# Mutating a nanobody against a CBS domain-containing protein

The surface this nanobody covers is a mix of helix and loop, with exposed backbone groups, small nonpolar patches and charged side chains. It belongs to a CBS domain-containing protein from Sphingomonadaceae.

Target sequence: MKASDIMTLGAATTTATTSLAAAIKCMSDHRISALPVLDEEGHLQGIVTEGDFFRQDLGPFRLDALVGIGAEERERSLASMTVAEIMSRQPITVDGGESLQEAIAIMEGRRVKRLPVTSDGKLVGLLSRADILRALIAD

Starting nanobody: QLQLVESGGGLVQAGGSMRLSCAASGFIGDAPAGWHRQAPGKQRELVAKIFLDLLIYDDSVKGRFTISRDNTKNTVYLQMNSLKVEDTAVYYCAAVGPEDGRSRWYWGQGTQVTVSS

Folding the sequences together gives this model.
Amino acid sequence: MKASDIMTLGAATTTATTSLAAAIKCMSDHRISALPVLDEEGHLQGIVTEGDFFRQDLGPFRLDALVGIGAEERERSLASMTVAEIMSRQPITVDGGESLQEAIAIMEGRRVKRLPVTSDGKLVGLLSRADILRALIAD
Amino acid sequence: QLQLVESGGGLVQAGGSMRLSCAASGFIGDAPAGWHRQAPGKQRELVAKIFLDLLIYDDSVKGRFTISRDNTKNTVYLQMNSLKVEDTAVYYCAAVGPEDGRSRWYWGQGTQVTVSS
Repeated sequence: MKASDIMTLGAATTTATTSLAAAIKCMSDHRISALPVLDEEGHLQGIVTEGDFFRQDLGPFRLDALVGIGAEERERSLASMTVAEIMSRQPITVDGGESLQEAIAIMEGRRVKRLPVTSDGKLVGLLSRADILRALIAD
Repeated sequence: QLQLVESGGGLVQAGGSMRLSCAASGFIGDAPAGWHRQAPGKQRELVAKIFLDLLIYDDSVKGRFTISRDNTKNTVYLQMNSLKVEDTAVYYCAAVGPEDGRSRWYWGQGTQVTVSS
């Protein structure tokens, strides 16, 4: 059983040049906490998560400063910032041909809840803990 | 660890020009980078940032300052023209660099720019 056999298809994604305002809206509208970041050809460039907004070592991005200003100024600030400024580069991934046992080992060893699934560097799906558990009872 | 070293600062008369350089100790490629400044008694503020072909400038410097990069030299530049006394500040370079599976921002130590009237 391979990662590509059980992964979720059609996950919401974003781009490195997408504004932080648009990325937050995308996560809110889809009720998701992570967006794979793709280039124009579908290659995985990174991942942005809700947790990335809370990392205090992000230099110019200051979540606490944004909360303390007016709503219009906050919207303008978020619109002028890009996903590339806070995303994780070189995200932990799994190749679609990898065994499920290898995918589980990666998730446990690297302490990640989900893995972007790639083929030749392009995103082909997203493998979550829920996908793995569902596969245990499916046959 | 990525290190950023600013150079090119100094004393200049109002109306003059100056070019700042920010040399990175490792490859930063097309990753986000920028210049910030801090005047005495003020908070650090954005001056300019660059990501791919996206260039963003603070309104106070538009038309006078130009940010650019040379990836073959791992260097980000700030060309400052028509300098004003209010441009006096310590200028800091910032860039995203590599780390173990995540991006991280790095800052230089700063270079002083003093504009005399």

Numbering runs sequentially along each chain, with no antibody scheme. At the start, CDR1 lies against target A84 and E85, while CDR2 reaches target A16, T17, S80, A84 and E85. CDR3 and nearby framework residues cover the target's L58 to P60 loop, along with its E85, M87 and R89.

The structures and binding effects here are model predictions, and experiments could show something different. Each mutant is made from the best nanobody so far, which I call the working design.

## S103Q

Our model estimates that S103Q greatly diminishes binding. In CDR3, S103 hydrogen bonds to the backbone of target M87 and R89, and also bonds to and rests against the R89 side chain. With glutamine, the nanobody has no reliable placement, possibly because the longer side chain cannot fit so close to the backbone. Serine stays.

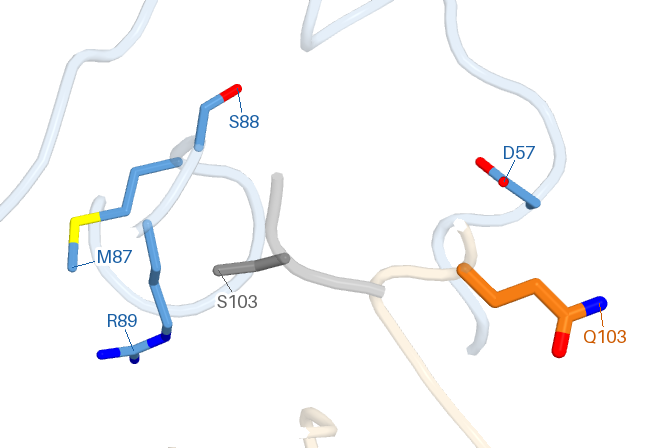
S103Q near target M87, S88 and R89, with the old side chain in gray, the new one in orange and target residues in blue. The close-ups each come from a single predicted structure, whose polar contacts are dashed; the text follows the consensus of the predictions, so the two can differ.

## R102E and S103E

In simulations of the complex, the R102E/S103E mutant is predicted to bind far less favorably than the working design. CDR3 residue R102 sits near target R55, so reversing its charge could in principle relieve repulsion. However, S103E also removes the serine hydroxyl beside target M87 and R89. No dependable binding mode emerges, and neither mutation is kept.

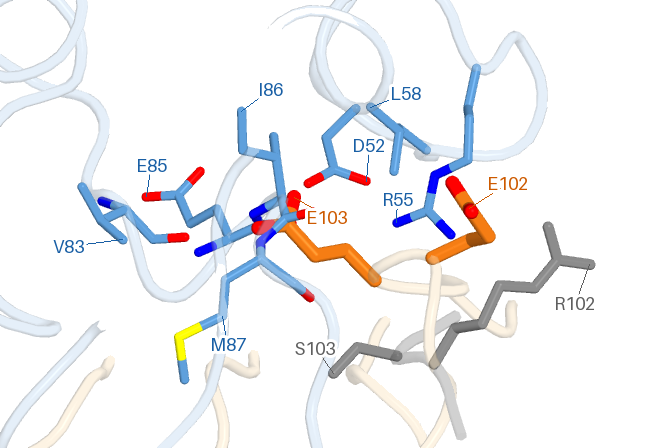
R102E and S103E, with target residues including R55, E85 and M87.

## K49H and R102L

Per the model, K49H with R102L probably lowers affinity sharply. K49 in CDR2 forms a salt bridge with target E85 and a hydrogen bond to the backbone of target S80. Histidine is shorter and mostly neutral, which may cost more than leucine gains by removing a charge near target R55. The mutant's pose is too uncertain to check this, and both mutations are dropped.

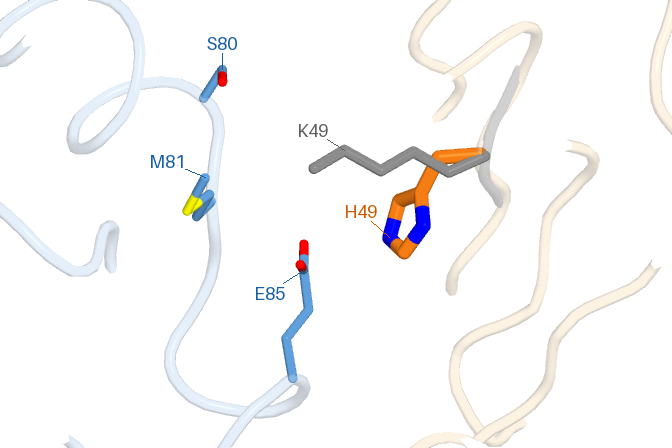
K49H beside target S80, M81 and E85.

## A31R and V96Q

Our model estimates that A31R with V96Q boosts binding. In CDR3, V96 simply rests against target R89, whereas Q96 hydrogen bonds to it and to the backbone of target A84 and E85. An amide can both donate and accept hydrogen bonds, which plausibly suits this spot.

In CDR1, A31 only grazes target R89, while R31 packs against it despite their like charges. Elsewhere, binder G101 gains a backbone hydrogen bond with target R89, and binder W105 loses its bond to target L58. Neither mutation can take sole credit, and both enter the working design.

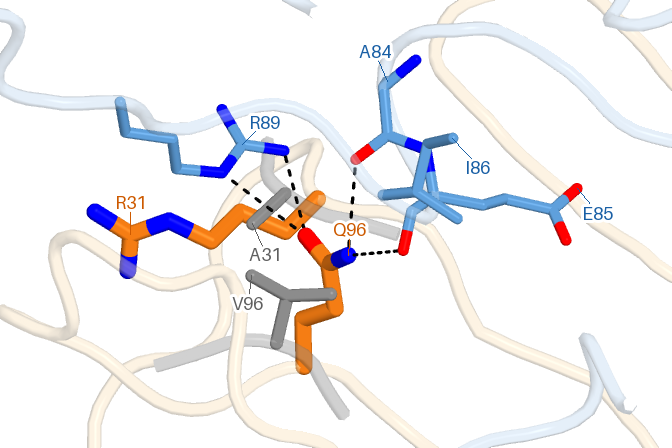
A31R and V96Q with target A84, E85, I86 and R89.

## I56H

In simulations, the I56H mutant is predicted to bind more favorably than the working design. This CDR2 position lies against target S80 both before and after, and polar histidine may be a better neighbor for serine. Nearby, binder F51 picks up contact with target T82 and binder L54 regains contact with target T17, so the benefit could also come from how the loop settles. H56 is carried forward.

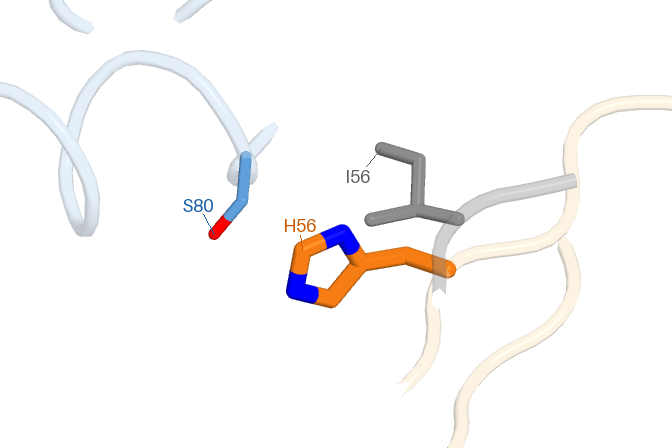
I56H next to target S80.

## P32D and H56K

Per the model, P32D with H56K probably causes a large drop in affinity. P32 in CDR1 sits against target A84 and E85, and binder H56 against target S80. The mutant cannot be placed with confidence. Aspartate brings negative charge toward target E85 and gives up proline's rigidity, either of which could hurt, although the lysine may contribute too. The working design keeps P32 and H56.

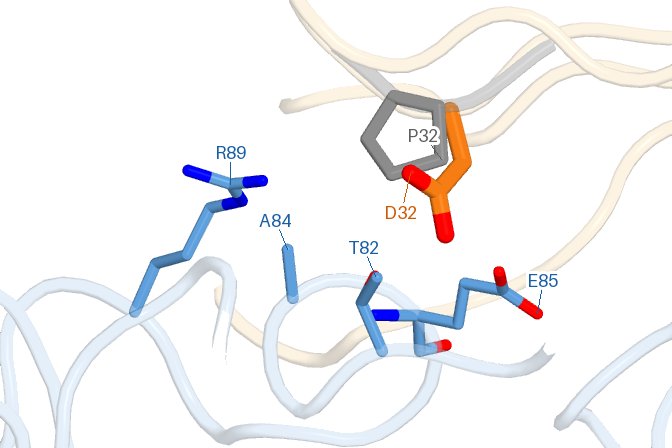
P32D with target T82, A84, E85 and R89.

## R31D and P32E

Our model estimates that R31D with P32E weakens binding severely. An acid at binder position 31 looks like a natural partner for target R89, but it replaces an arginine that already packs there. Meanwhile, P32E swaps the proline lying on target A84 and E85 for a side chain that E85 could repel. No convincing complex results, and both mutations are discarded.

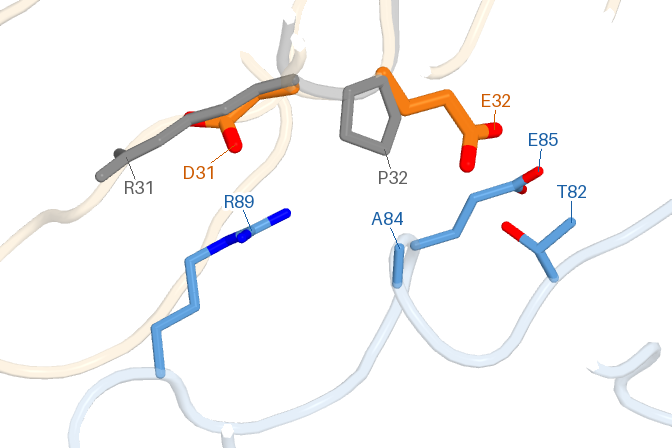
R31D and P32E near target A84, E85 and R89.

## K49T and F51W

From simulations, the K49T/F51W mutant is expected to bind much less favorably than the working design. Both positions are in CDR2. Threonine cannot reproduce lysine's salt bridge with target E85 and is probably too short to reach target S80. Tryptophan may be too bulky for the patch that phenylalanine covers, formed by target A16, T17, T82 and A84. There is no trustworthy pose to inspect, and the pair is set aside.

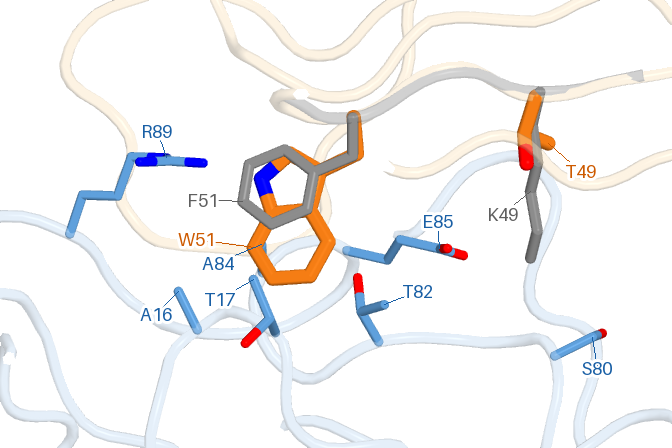
K49T and F51W, with target residues including A16, T17, S80 and E85.

## F51L and S103T

Per the model, F51L with S103T probably lowers affinity a great deal. Binder L51 still touches target T17, T82 and A84, but loses A16. Binder T103 keeps the hydrogen bond to the backbone of target M87, but lacks serine's bond to target R89. These modest contact changes may not fully explain so large an effect, though they suggest that exact shape matters at one or both positions. F51 and S103 remain.

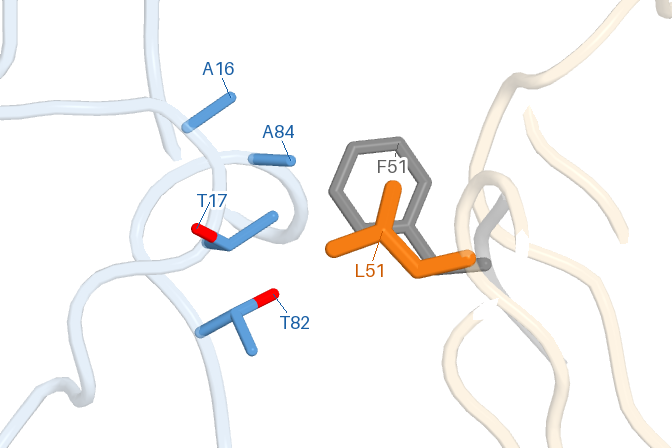
F51L beside target A16, T17, T82 and A84.

## K49L and G101T

Our model estimates that K49L with G101T strongly diminishes binding. Leucine's side chain offers none of lysine's polar interactions with target S80 and E85. In CDR3, G101 pairs its backbone with that of target R89, and branched threonine may disfavor the conformation this requires. The mutant's position on the target is unresolved, and the working design is unchanged.

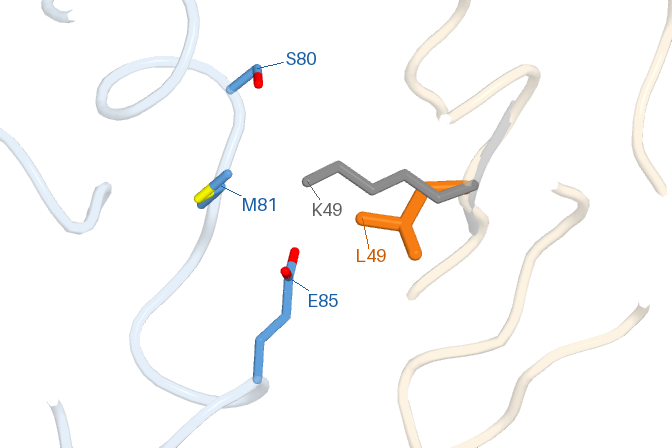
K49L near target S80, M81 and E85.

## R102P

In simulations, the R102P mutant is predicted to bind more favorably than the working design. By this stage binder R102 only brushes target R89, and proline makes similarly faint contact with target R55, M87 and S88.

The clearer changes are elsewhere. Binder S103 gains a backbone-to-backbone hydrogen bond with target M87, binder D100 packs against target Q90, and framework W107 bonds to the backbone of target L58. In exchange, binder H36 loses contact with target P60, and S103 loses its bond to target R89. Proline may hold CDR3 in a shape suited to backbone pairing, and removing a positive charge near the target's arginines could also help. P102 joins the working design.

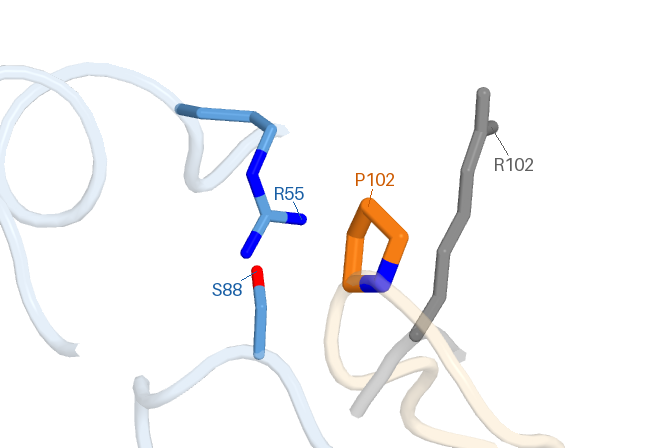
R102P with target R55 and S88.

## Q96D and P102F

Per the model, Q96D with P102F probably reduces affinity drastically. Binder Q96 bonds to target R89 and to the backbone of target A84 and E85. Aspartate could attract the arginine, but its shorter, charged side chain cannot donate hydrogen bonds to backbone carbonyls. Phenylalanine removes proline's constraint and adds bulk near target R55 and S88. No reliable pose is found, so Q96 and P102 stay.

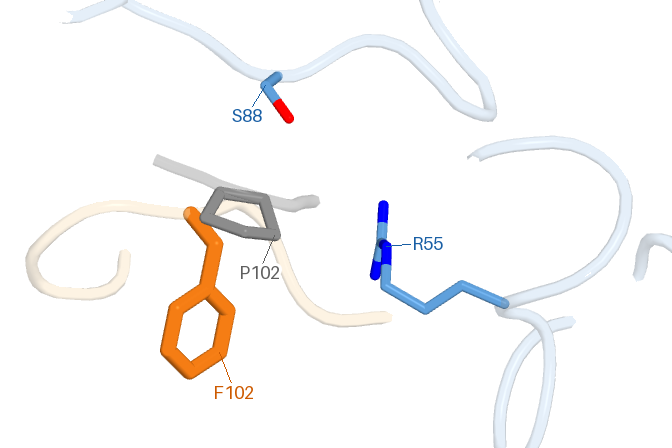
P102F with target R55 and S88.

## G101D

Our model estimates that G101D greatly weakens binding. Glycine's backbone hydrogen bond with target R89 disappears, and aspartate finds no lasting contact of its own. Binder S103 also loses its backbone pairing with target M87, and binder W107 its bond to target L58, although binder W105 gains packing on L58. Since this is a single mutation, it suggests that glycine supports the alignment of the wider loop. G101 is retained.

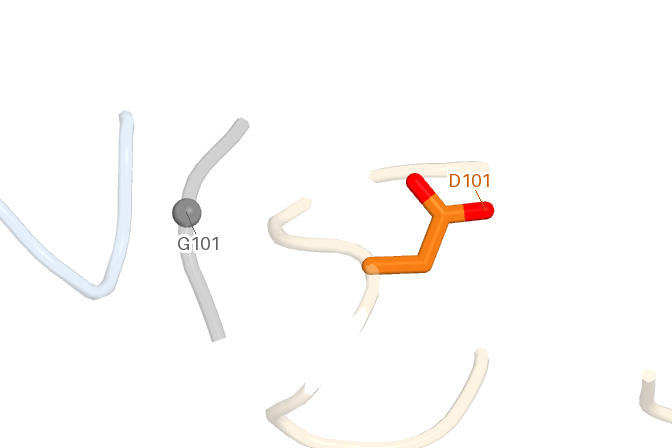
G101D in the nanobody's CDR3.

## P32R and S103A

From simulations, the P32R/S103A mutant is expected to bind far less favorably than the working design. Arginine could complement target E85, but it is much larger than the proline that fits against target A84 and E85. Binder S103 now hydrogen bonds with target R55 and M87. Alanine could keep the bonds made through the backbone, but has no hydroxyl to offer M87. The new contacts cannot be assigned with confidence, and neither mutation is adopted.

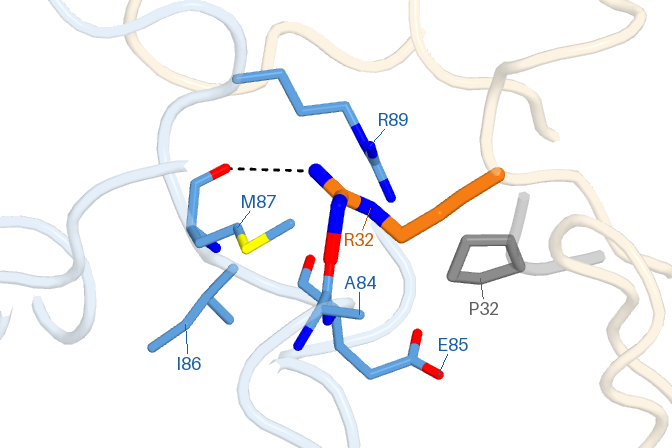
P32R, with target residues including A84, E85 and R89.

## G101N

Per the model, G101N probably lowers affinity. Asparagine loses glycine's backbone bond with target R89 and only skims target S88 through I92. Binder D100 takes over the backbone pairing with R89, packs against it and hydrogen bonds to target Q90, which may explain why the penalty is smaller than for G101D. Still, binder S103 again loses its backbone pairing with target M87. Glycine stays.

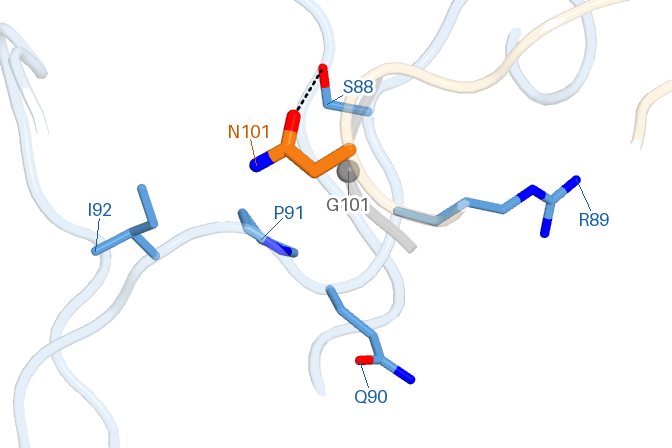
G101N alongside target S88, R89, Q90, P91 and I92.

## K49H and W105V

Our model estimates that K49H with W105V diminishes binding by a wide margin. In CDR3, W105 spreads across target G59, P60 and E85 and hydrogen bonds to the E85 backbone. Valine has neither that area nor a side-chain donor, and histidine probably forfeits lysine's salt bridge to the same glutamate. The mutant has no well-defined placement and is not carried forward.

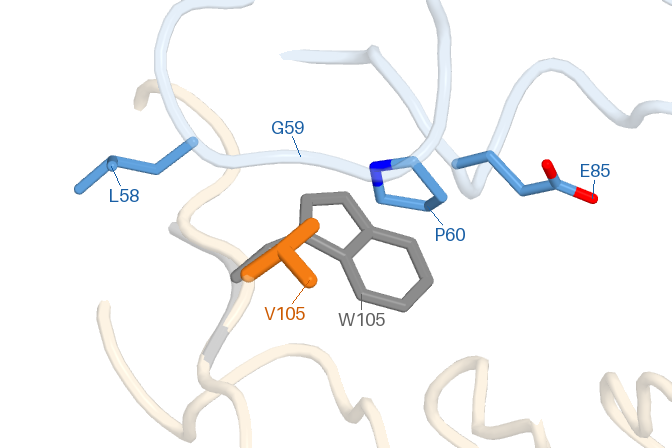
W105V near target L58, G59, P60 and E85.

## The resulting design

The best design overall carries A31R, I56H, V96Q and R102P. It is predicted to bind far better than the starting nanobody, with a confidently modelled interface.

Final sequence: QLQLVESGGGLVQAGGSMRLSCAASGFIGDRPAGWHRQAPGKQRELVAKIFLDLLHYDDSVKGRFTISRDNTKNTVYLQMNSLKVEDTAVYYCAAQGPEDGPSRWYWGQGTQVTVSS

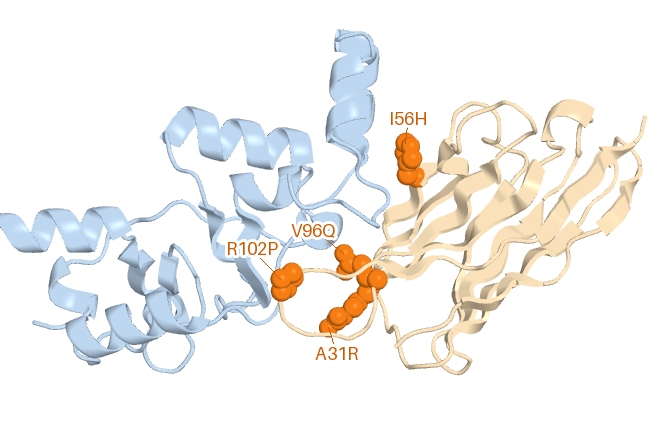
The whole final complex, with the target in pale blue, the nanobody in pale orange and side chains that differ from the start as orange spheres.

## What this target wants from a binder

The predictions favor a binder that satisfies the target's exposed backbone from A84 to R89. In CDR3, that means glutamine's amide at 96, glycine at 101, proline at 102 and serine's small hydroxyl at 103. The evidence is most direct for 101 and 103, where single replacements are predicted to hurt, and for 102, where proline alone is predicted to help.

Around target E85, the favored arrangement is a long, positive K49, a compact P32 and a broad aromatic W105, with binder W107 extending coverage over target L58 and P60. Binder F51 covers the target's alanine and threonine patch, and histidine is preferred to isoleucine at binder position 56, beside target S80. Binder positions 31, 32, 49, 51, 96 and 105 change only in double mutants, so their individual importance is inferred.

The predictions argue against charged residues at binder position 32, shorter neutral residues at 49, and replacing G101 or S103. They also caution against choosing by charge alone: every mutant that adds an acid fares much worse, despite the target's arginines, while binder R31 is tolerated right beside target R89.